Mutating an antibody Fv against an Eikenella KTSC domain-containing protein

The target was a KTSC domain-containing protein from Eikenella, or possibly one domain of it: MHHQFVSSSNLLSVGYEYPVLEVRFKHGGCYQYHGVPEGVYHELLNAPSKGRYLHYQIKPFYPCYKVF

The starting binder was an antibody Fv: VH: QVQLVQSGAEVKKPGASVKVSCKASGYTFTIDEMHWVRQAPGQGLEWMGRIYPRIGITKYAPRLQDRVTMTRDTSTSTVYMELSSLRSEDTAVYYCARLRRGFAEDYWGQGTTVTVSS VL: DVVMTQSPLSLPVTLGQPASISCKSSQSLQIAAGNYMLHWFQQRPGQSPRRLIYKASNRDSGVPDRFSGSGSGTDFTLKISRVEAEDVGVYYCMQGTTEPLTFGQGTRLEIK

The two are predicted to dock like this:
Amino acid sequence: MHHQFVSSSNLLSVGYEYPVLEVRFKHGGCYQYHGVPEGVYHELLNAPSKGRYLHYQIKPFYPCYKVF
Amino acid sequence: QVQLVQSGAEVKKPGASVKVSCKASGYTFTIDEMHWVRQAPGQGLEWMGRIYPRIGITKYAPRLQDRVTMTRDTSTSTVYMELSSLRSEDTAVYYCARLRRGFAEDYWGQGTTVTVSS
Amino acid sequence: DVVMTQSPLSLPVTLGQPASISCKSSQSLQIAAGNYMLHWFQQRPGQSPRRLIYKASNRDSGVPDRFSGSGSGTDFTLKISRVEAEDVGVYYCMQGTTEPLTFGQGTRLEIK
């Protein structure tokens, strides 16, 4: 899955292949969120705080699986 | 209670366009994708596409991509599906459907019959 | 496109007897270990479709426990342990892994 680097205190990079959002954290670890709409991915990319968007708009609604 | 209420039946001639509406209530309209699925008489289900209402981003089935447009009006919690250059094989019941993100339930509109005949 | 093939297409069943519907996909529906984007829908006569099972084996809210789903990879099954009169209708599988989203042809369940 292709990732792009993002400006964030916590996130290193994000990737998306419908319906899977993949997030790599600066502290290490890579996680997939399943069933994520494409629109949510775009909102994450454009969010003023990507960490807060992930915490409030993604984590509560989509199952998460650790990749590494 | 979540409800999806669609516009009424339509009769069209070949070559015309049809625009079907789907009004949502009972949930935060903008946070879930809305899908459109059609069913020709006596036939199975065909996915037409989806829209994410908050930012209007869409994806369409490749077979229909040149003829279908999905839009929304967030102020009225309504999505629209427009199909142009109608043919007799477009005669079908058209459904809007909310496939809930991360939840167990789906919701479907009542269906809109579109009949294309000369 | 991912092709979804159901069998049988017509399923006459005696009331109170079990029913089983097969769905096969042209490619794996796995998106993670043990996670399959395969869903089952019921359409009763004259009604809109209703999802019964999501992600192969999870029953939707309000779906009777006589309905169960199983399978993995490319092979999936919907089972009804004891068919009731209200179960008459057409059953569709759908894959949610790859766009365009695609349905099986449908299985018409009838009481004989």

The site combined an acidic helix, bearing target Glu38 and Glu43, with a series of ring side chains, including target Tyr18, His34, Pro37, Phe61, Tyr62, Pro63 and Tyr65. At the start, CDR-H2 lay against the helix, CDR-H3 met target Phe61 and Tyr62, and CDR-L1 reached target His34 and Tyr65.

All structures and binding effects were computed, and none was tested by experiment. Binder residues are labeled heavy or light and numbered sequentially along each chain. Each mutant was built from and compared with the best design so far, called the incumbent.

1. With valine in place of light Ile31 and threonine in place of light Asn35, the binder was predicted to be a looser partner. Valine still rested on target His34, but threonine lost the asparagine's hydrogen bond to target Tyr65, perhaps for lack of reach. Heavy Ile55 also lost its helix contacts. Neither mutation was kept.

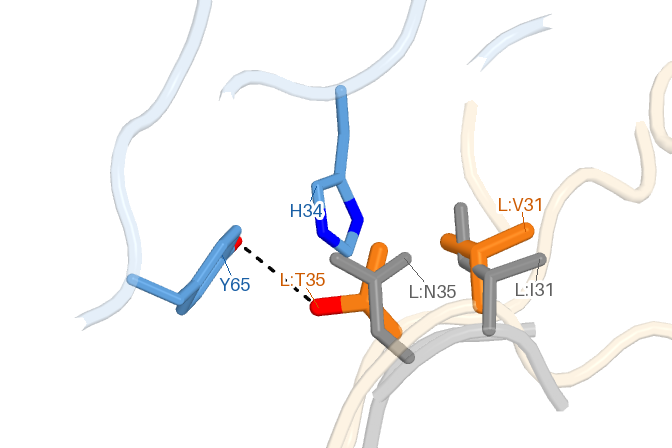
Valine in place of light Ile31 and threonine in place of light Asn35, with old side chains gray, new ones orange, and target His34 and Tyr65 blue. Each close-up shows one of several predicted models, with close polar atoms joined by dashes; the text goes by what most predictions agree on, which may be fewer bonds.

2. Carrying tyrosine in place of heavy Arg54, the binder was predicted to bind far worse than the incumbent. The arginine had formed a salt bridge with target Glu43, which a neutral ring cannot do. The mutant had no reliable placement on the target and was dropped.

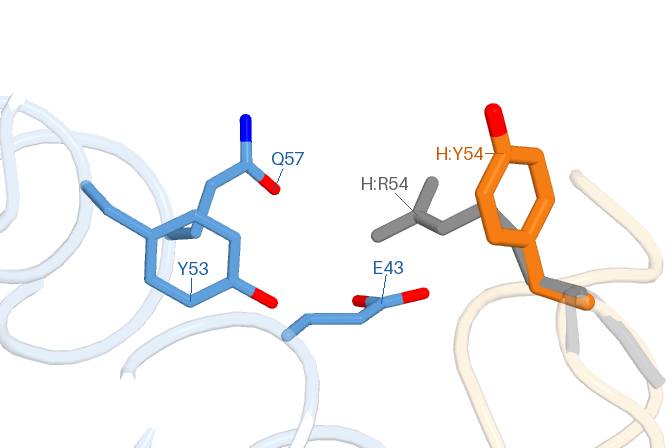
Tyrosine in place of heavy Arg54, overlaid on the earlier pose, with target Glu43, Tyr53 and Gln57.

3. Owing to isoleucine in place of heavy Arg54, the modeled complex weakened sharply, and its arrangement became uncertain. An aromatic and an aliphatic replacement had now both failed, suggesting that target Glu43 called for a positive charge here. The arginine stayed.

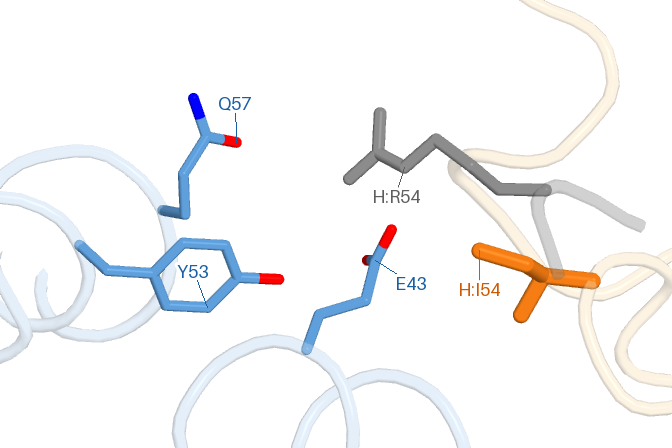
Isoleucine in place of heavy Arg54, with target Glu43, Tyr53 and Gln57.

4. For leucine in place of heavy Glu33 and glutamate in place of light Leu101, the direction of predicted binding was steeply downward. Heavy Glu33 had rested on target Pro37, while light Leu101 only grazed target Tyr18. One charge was removed and another added, and with no dependable structure, neither could be singled out. Both mutations were dropped.

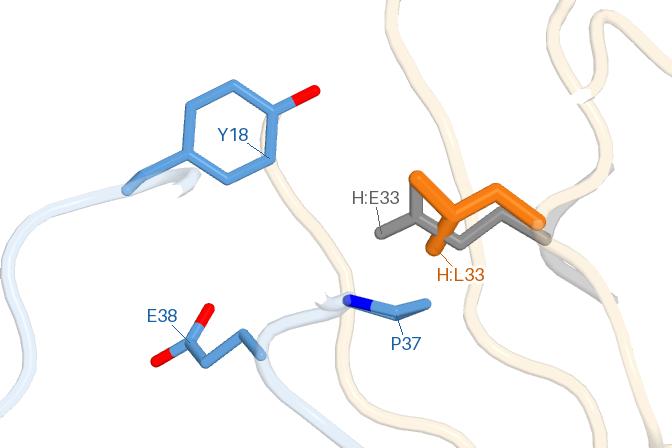
Leucine in place of heavy Glu33, overlaid on the earlier pose, with target Tyr18, Pro37 and Glu38.

5. With valine in place of heavy Ile57 and lysine in place of light Gly96, the target was expected to find the binder a much looser partner. The isoleucine had lain against target Glu38 and His42, and the glycine had skimmed target Tyr18 and Pro19. A long lysine may have crowded that spot, but the mutant could not be placed reliably enough to tell. The incumbent stood.

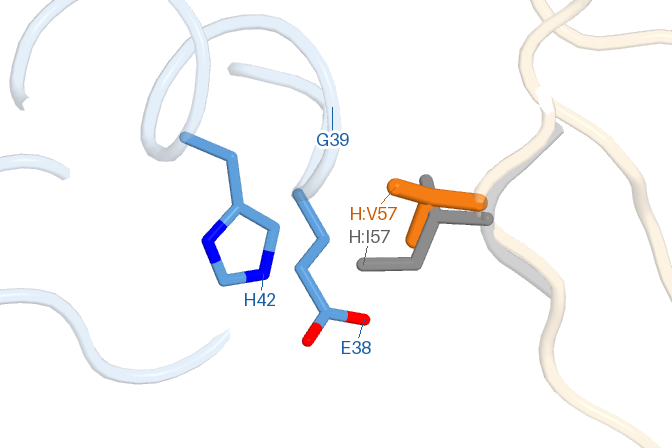
Valine in place of heavy Ile57, with target Glu38, Gly39 and His42.

6. Carrying isoleucine in place of heavy Glu33 and lysine in place of heavy Arg50, the binder bound far worse in the prediction and was set aside. The arginine had both leaned on target Tyr18 and formed a salt bridge with target Glu38. Lysine keeps the charge but lacks the flat guanidinium group suited to lying against a ring. No clear binding mode emerged, and losing the glutamate could equally have been responsible.

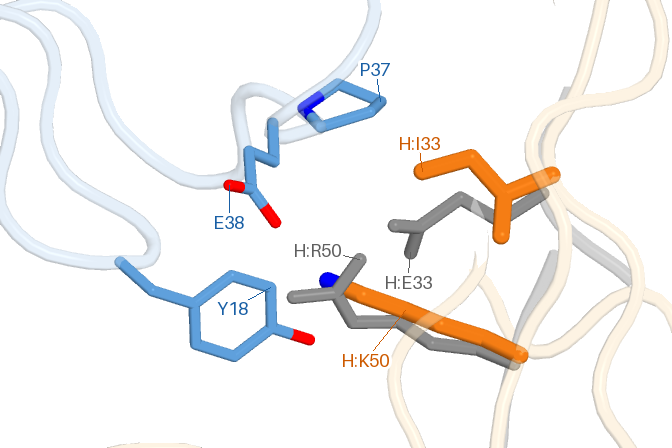
Isoleucine in place of heavy Glu33 and lysine in place of heavy Arg50, overlaid on the earlier pose, with target Tyr18, Pro37 and Glu38.

7. Owing to aspartate in place of heavy Tyr52 and methionine in place of light Lys55, the modeled complex weakened. The tyrosine had covered target Pro37, Gly39, Val40 and Glu43 and hydrogen-bonded to the last, whereas aspartate offered only a hydrogen bond to the backbone of target Gly39. Light position 55 stayed peripheral, so the missing ring was the likelier cause. Elsewhere, heavy Ile31 reached target Phe61, but heavy Ile55 left target Glu43 and light Asn35 lost its hydrogen bond. The pair was discarded.

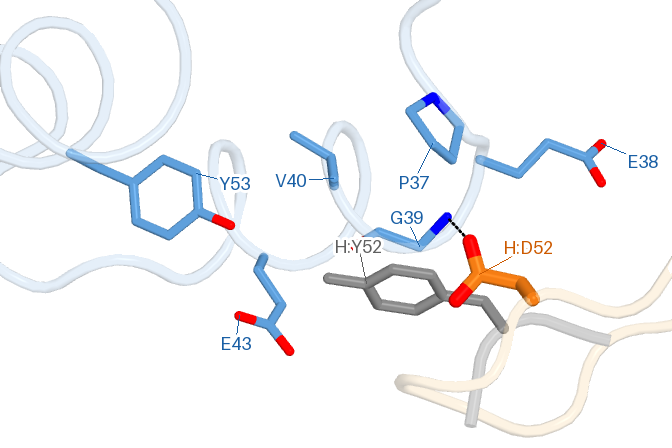
Aspartate in place of heavy Tyr52, with target Pro37, Gly39, Val40 and Glu43.

8. For phenylalanine in place of light Glu99, predicted binding moved downward, and the glutamate stayed. Both side chains sat against target Tyr18, so offering that ring an aromatic partner brought no evident benefit. Heavy Ile55 slipped off target Gly39, but the contacts did not clearly explain the decline.

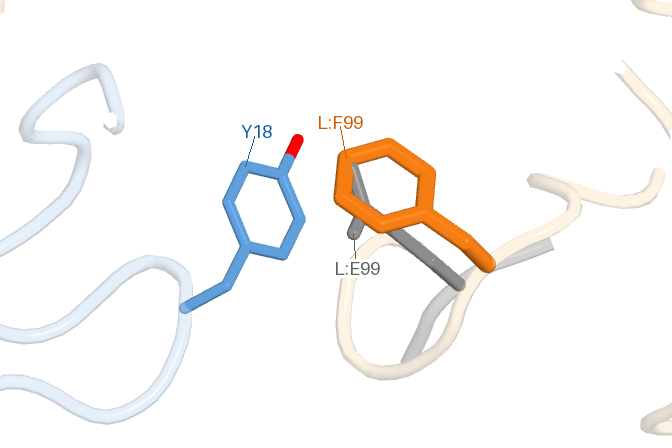
Phenylalanine in place of light Glu99, with target Tyr18.

9. With aspartate in place of heavy His35 and histidine in place of heavy Arg54, the binder was predicted to be a far looser partner, with no settled position on the target. Heavy His35 had only brushed target Tyr18. The new histidine, shorter than arginine and mostly neutral, probably could not sustain the salt bridge to target Glu43, though the aspartate may also have hurt. Neither was kept.

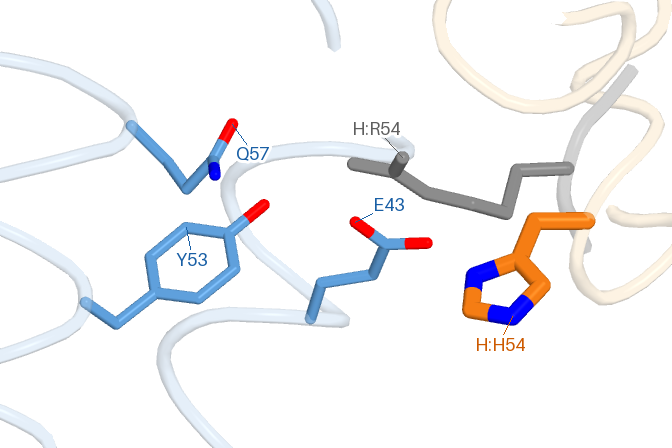
Histidine in place of heavy Arg54, with target Glu43, Tyr53 and Gln57.

10. Carrying isoleucine in place of heavy Tyr52 and leucine in place of heavy Arg101, the binder was expected to bind far worse than the incumbent. It gave up both the ring that covered the helix and the arginine that lay on target Phe61 and Tyr62. Its new contacts were too uncertain to interpret, and it was dropped.

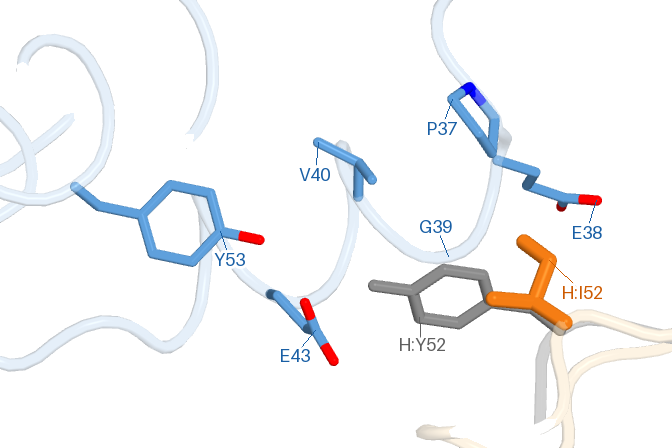
Isoleucine in place of heavy Tyr52, overlaid on the earlier pose, with target Pro37, Gly39, Val40 and Glu43.

11. Owing to aspartate in place of heavy Ile57 and threonine in place of light Glu99, the computed complex weakened. Threonine maintained contact with target Tyr18, but aspartate hardly reached target Glu38 and His42, where isoleucine had nestled, and the acidic helix may have repelled it. Heavy Ile31 met target Phe61, while light Asn35 lost its hydrogen bond to target Tyr65. The incumbent remained.

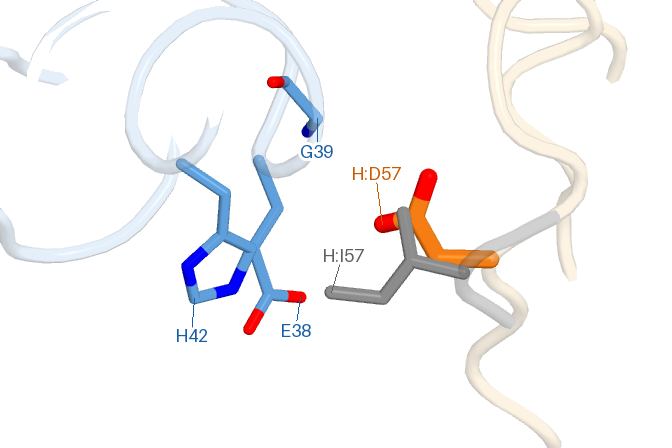
Aspartate in place of heavy Ile57, with target Glu38, Gly39 and His42.

12. For arginine in place of heavy Glu33, predicted binding fell steeply, leaving no trustworthy structure. The glutamate's contact with target Pro37 did not explain so large an effect. Its charge may have helped position basic residues of the binder itself, such as heavy Arg50, which would also fit mutants 4 and 6. The glutamate stayed.

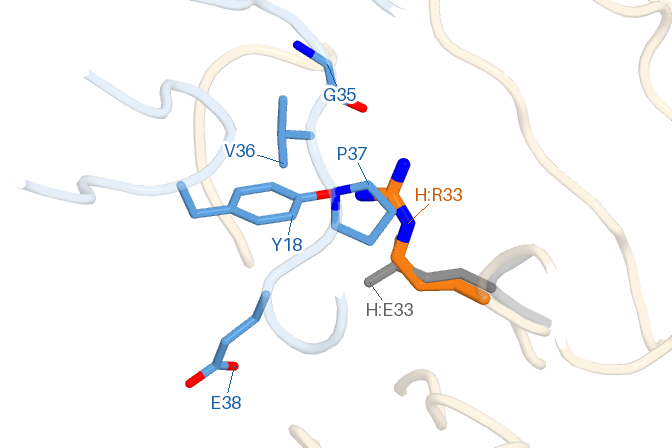
Arginine in place of heavy Glu33, overlaid on the earlier pose, with target Tyr18, Pro37 and Glu38.

13. With lysine in place of heavy Arg50 and histidine in place of heavy Tyr52, the target was expected to find the binder a much looser partner. Both mutations looked conservative, yet they altered the groups that had bonded to target Glu38 and Glu43. Exact reach and shape may have mattered, although the mutant's placement was too doubtful to show this. It was set aside.

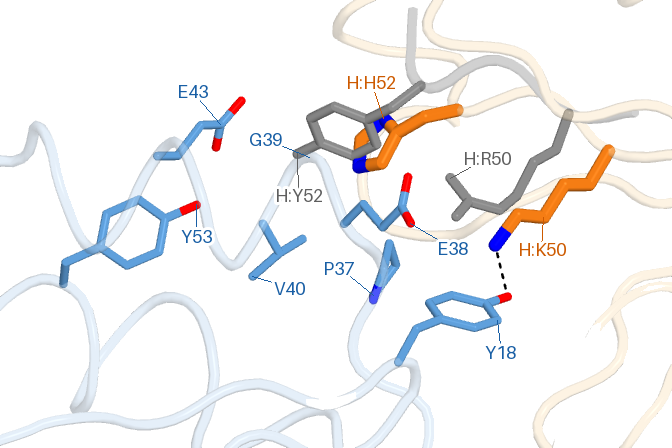
Histidine in place of heavy Tyr52 and lysine in place of heavy Arg50, with target Tyr18, Pro37, Glu38 and Glu43.

14. Carrying arginine in place of heavy Ile31 and proline in place of heavy Arg101, the binder was predicted to bind better than the incumbent. The isoleucine had made no consistent contact, whereas the longer arginine hydrogen-bonded to target Tyr62 and to both the backbone and side chain of target Gln57. Proline traded contact with target Phe61 and Tyr62 for target Pro19, and may have stiffened CDR-H3. Heavy Arg54 no longer pressed on target Glu43 but kept its salt bridge. Both mutations entered the new incumbent, their separate contributions unknown.

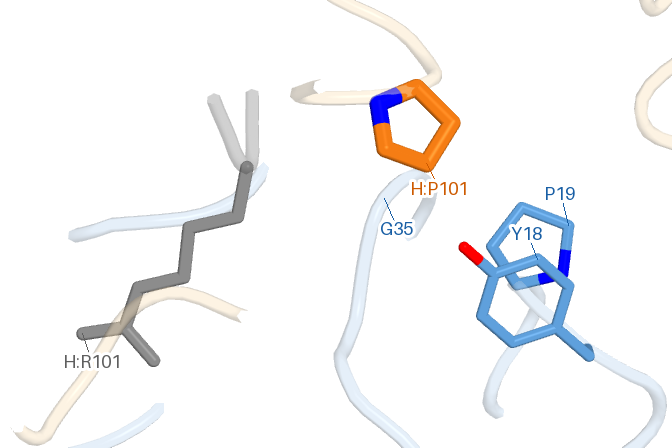
Proline in place of heavy Arg101, with the earlier binder overlaid on the mutant's pose, beside target Tyr18, Pro19 and Gly35.

15. Owing to methionine in place of both heavy Arg31 and heavy Arg50, the modeled complex weakened greatly. The methionines touched target Phe61 and Tyr18, respectively, but the arginines' hydrogen bonds and salt bridge vanished. Target Glu38 now sat close to the like charge of light Glu99, and heavy Pro101 left target Pro19. Nonpolar contact apparently could not replace the polar bonds, and both arginines stayed.

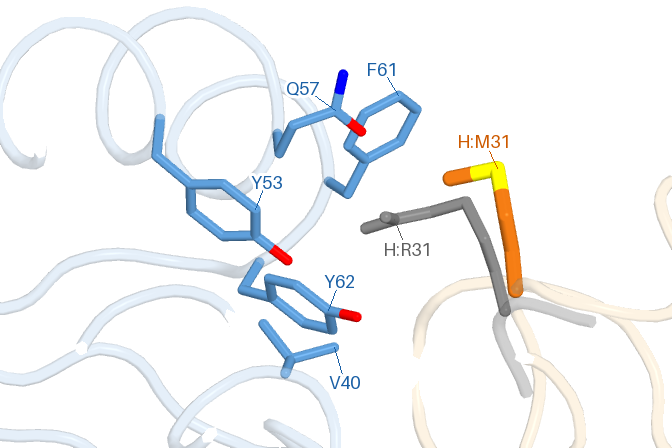
Methionine in place of heavy Arg31, with target Gln57, Phe61 and Tyr62.

16. For tyrosine in place of light Asn35, predicted binding showed no clear movement. In this incumbent the asparagine rested on target His34, and tyrosine spanned both target His34 and Tyr65. The broader contact brought no evident gain, so asparagine was retained.

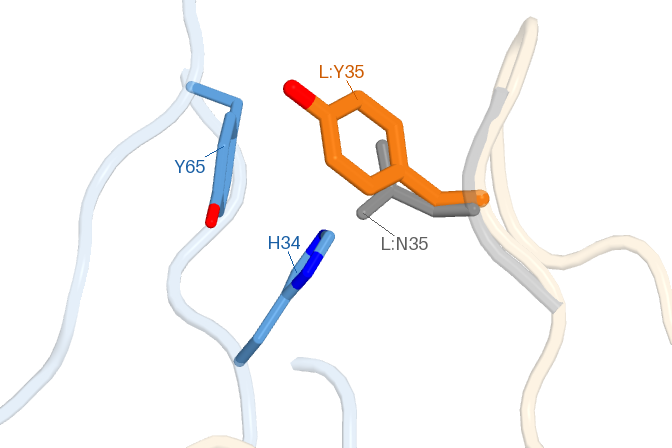
Tyrosine in place of light Asn35, with target His34 and Tyr65.

17. With leucine in place of heavy Ile55 and alanine in place of heavy Gly102, the binder was predicted to be a tighter partner. Leucine preserved the contacts with target Gly39 and Glu43. Glycine had only skimmed target Pro63, whereas alanine fitted against it and target His34. Heavy Pro101 also reached target Gly35, while heavy Glu33 lost a hydrogen bond it had been making to target Tyr18. The added methyl group was a plausible cause but was not tested alone. This mutant became the incumbent.

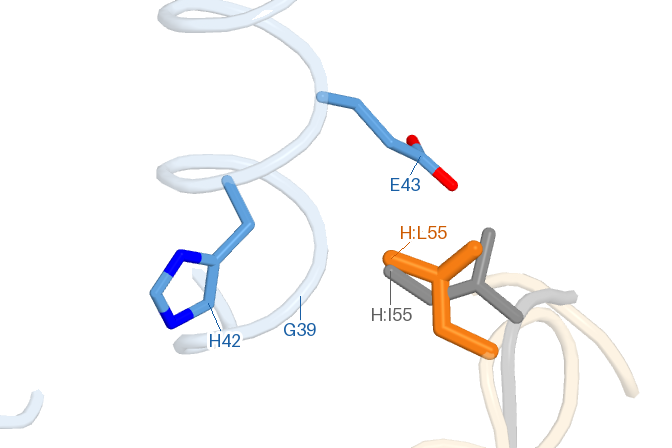
Leucine in place of heavy Ile55, with target Gly39, His42 and Glu43.

18. Owing to valine in place of heavy His35, the modeled complex strengthened. The incumbent's histidine had hydrogen-bonded to target Tyr18 and valine made no lasting contact, so the benefit was probably indirect, through a reseating of the binder. Heavy Arg31 exchanged its bond to the backbone of target Gln57 for a salt bridge with target Glu43 and a hydrogen bond to target Tyr53. Light Asn35 gained a hydrogen bond to target His34, while heavy Pro101 and Ala102 left target Pro19 and His34, respectively. The valine was kept.

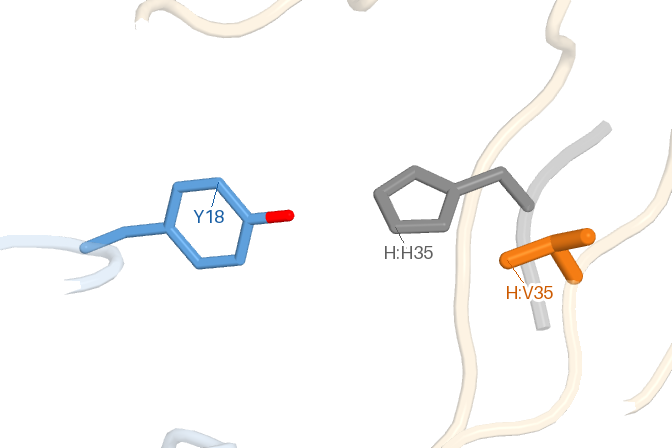
Valine in place of heavy His35, with target Tyr18.

Mutant 18 was the best design overall, predicted to bind far better than the starting antibody. It carried heavy Arg31, Val35, Leu55, Pro101 and Ala102, with the light chain unchanged: VH: QVQLVQSGAEVKKPGASVKVSCKASGYTFTRDEMVWVRQAPGQGLEWMGRIYPRLGITKYAPRLQDRVTMTRDTSTSTVYMELSSLRSEDTAVYYCARLRPAFAEDYWGQGTTVTVSS VL: DVVMTQSPLSLPVTLGQPASISCKSSQSLQIAAGNYMLHWFQQRPGQSPRRLIYKASNRDSGVPDRFSGSGSGTDFTLKISRVEAEDVGVYYCMQGTTEPLTFGQGTRLEIK

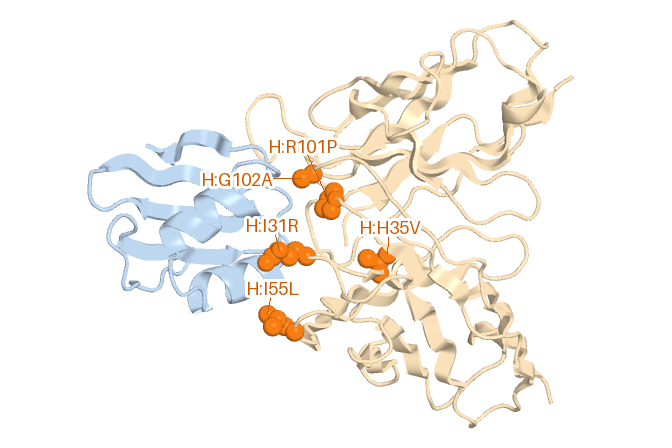
The whole final complex, with the target pale blue, the binder pale orange, and side chains that differ from the start as orange spheres.

Against this target, the predictions favored arginines facing the acidic helix: heavy Arg50 for target Glu38, heavy Arg54 for target Glu43, and heavy Arg31 for target Glu43, Tyr53 and Gln57. The evidence was cleanest for heavy Arg54, the only one of these mutated alone. Alongside them, the favored design had a broad, hydrogen-bonding tyrosine at heavy position 52 and aliphatic side chains at heavy positions 55 and 57.

Away from the helix, the predictions favored compact proline and alanine at heavy positions 101 and 102, near target Gly35 and Pro63, though each arrived with another mutation. Valine was preferred to histidine at heavy position 35. Heavy Phe103, never varied, covered target Phe61 and Tyr62, while CDR-L1 held target His34 and Tyr65, with either asparagine or tyrosine tolerated at light position 35.

The predictions argued against neutralizing the helix-facing arginines, shrinking heavy Tyr52, bringing aspartate up to the helix, or putting phenylalanine at light position 99, although several of these lessons rested on paired mutations. Positive charge was not favored everywhere: every mutant that replaced heavy Glu33, including the one with arginine alone, was predicted to bind far worse.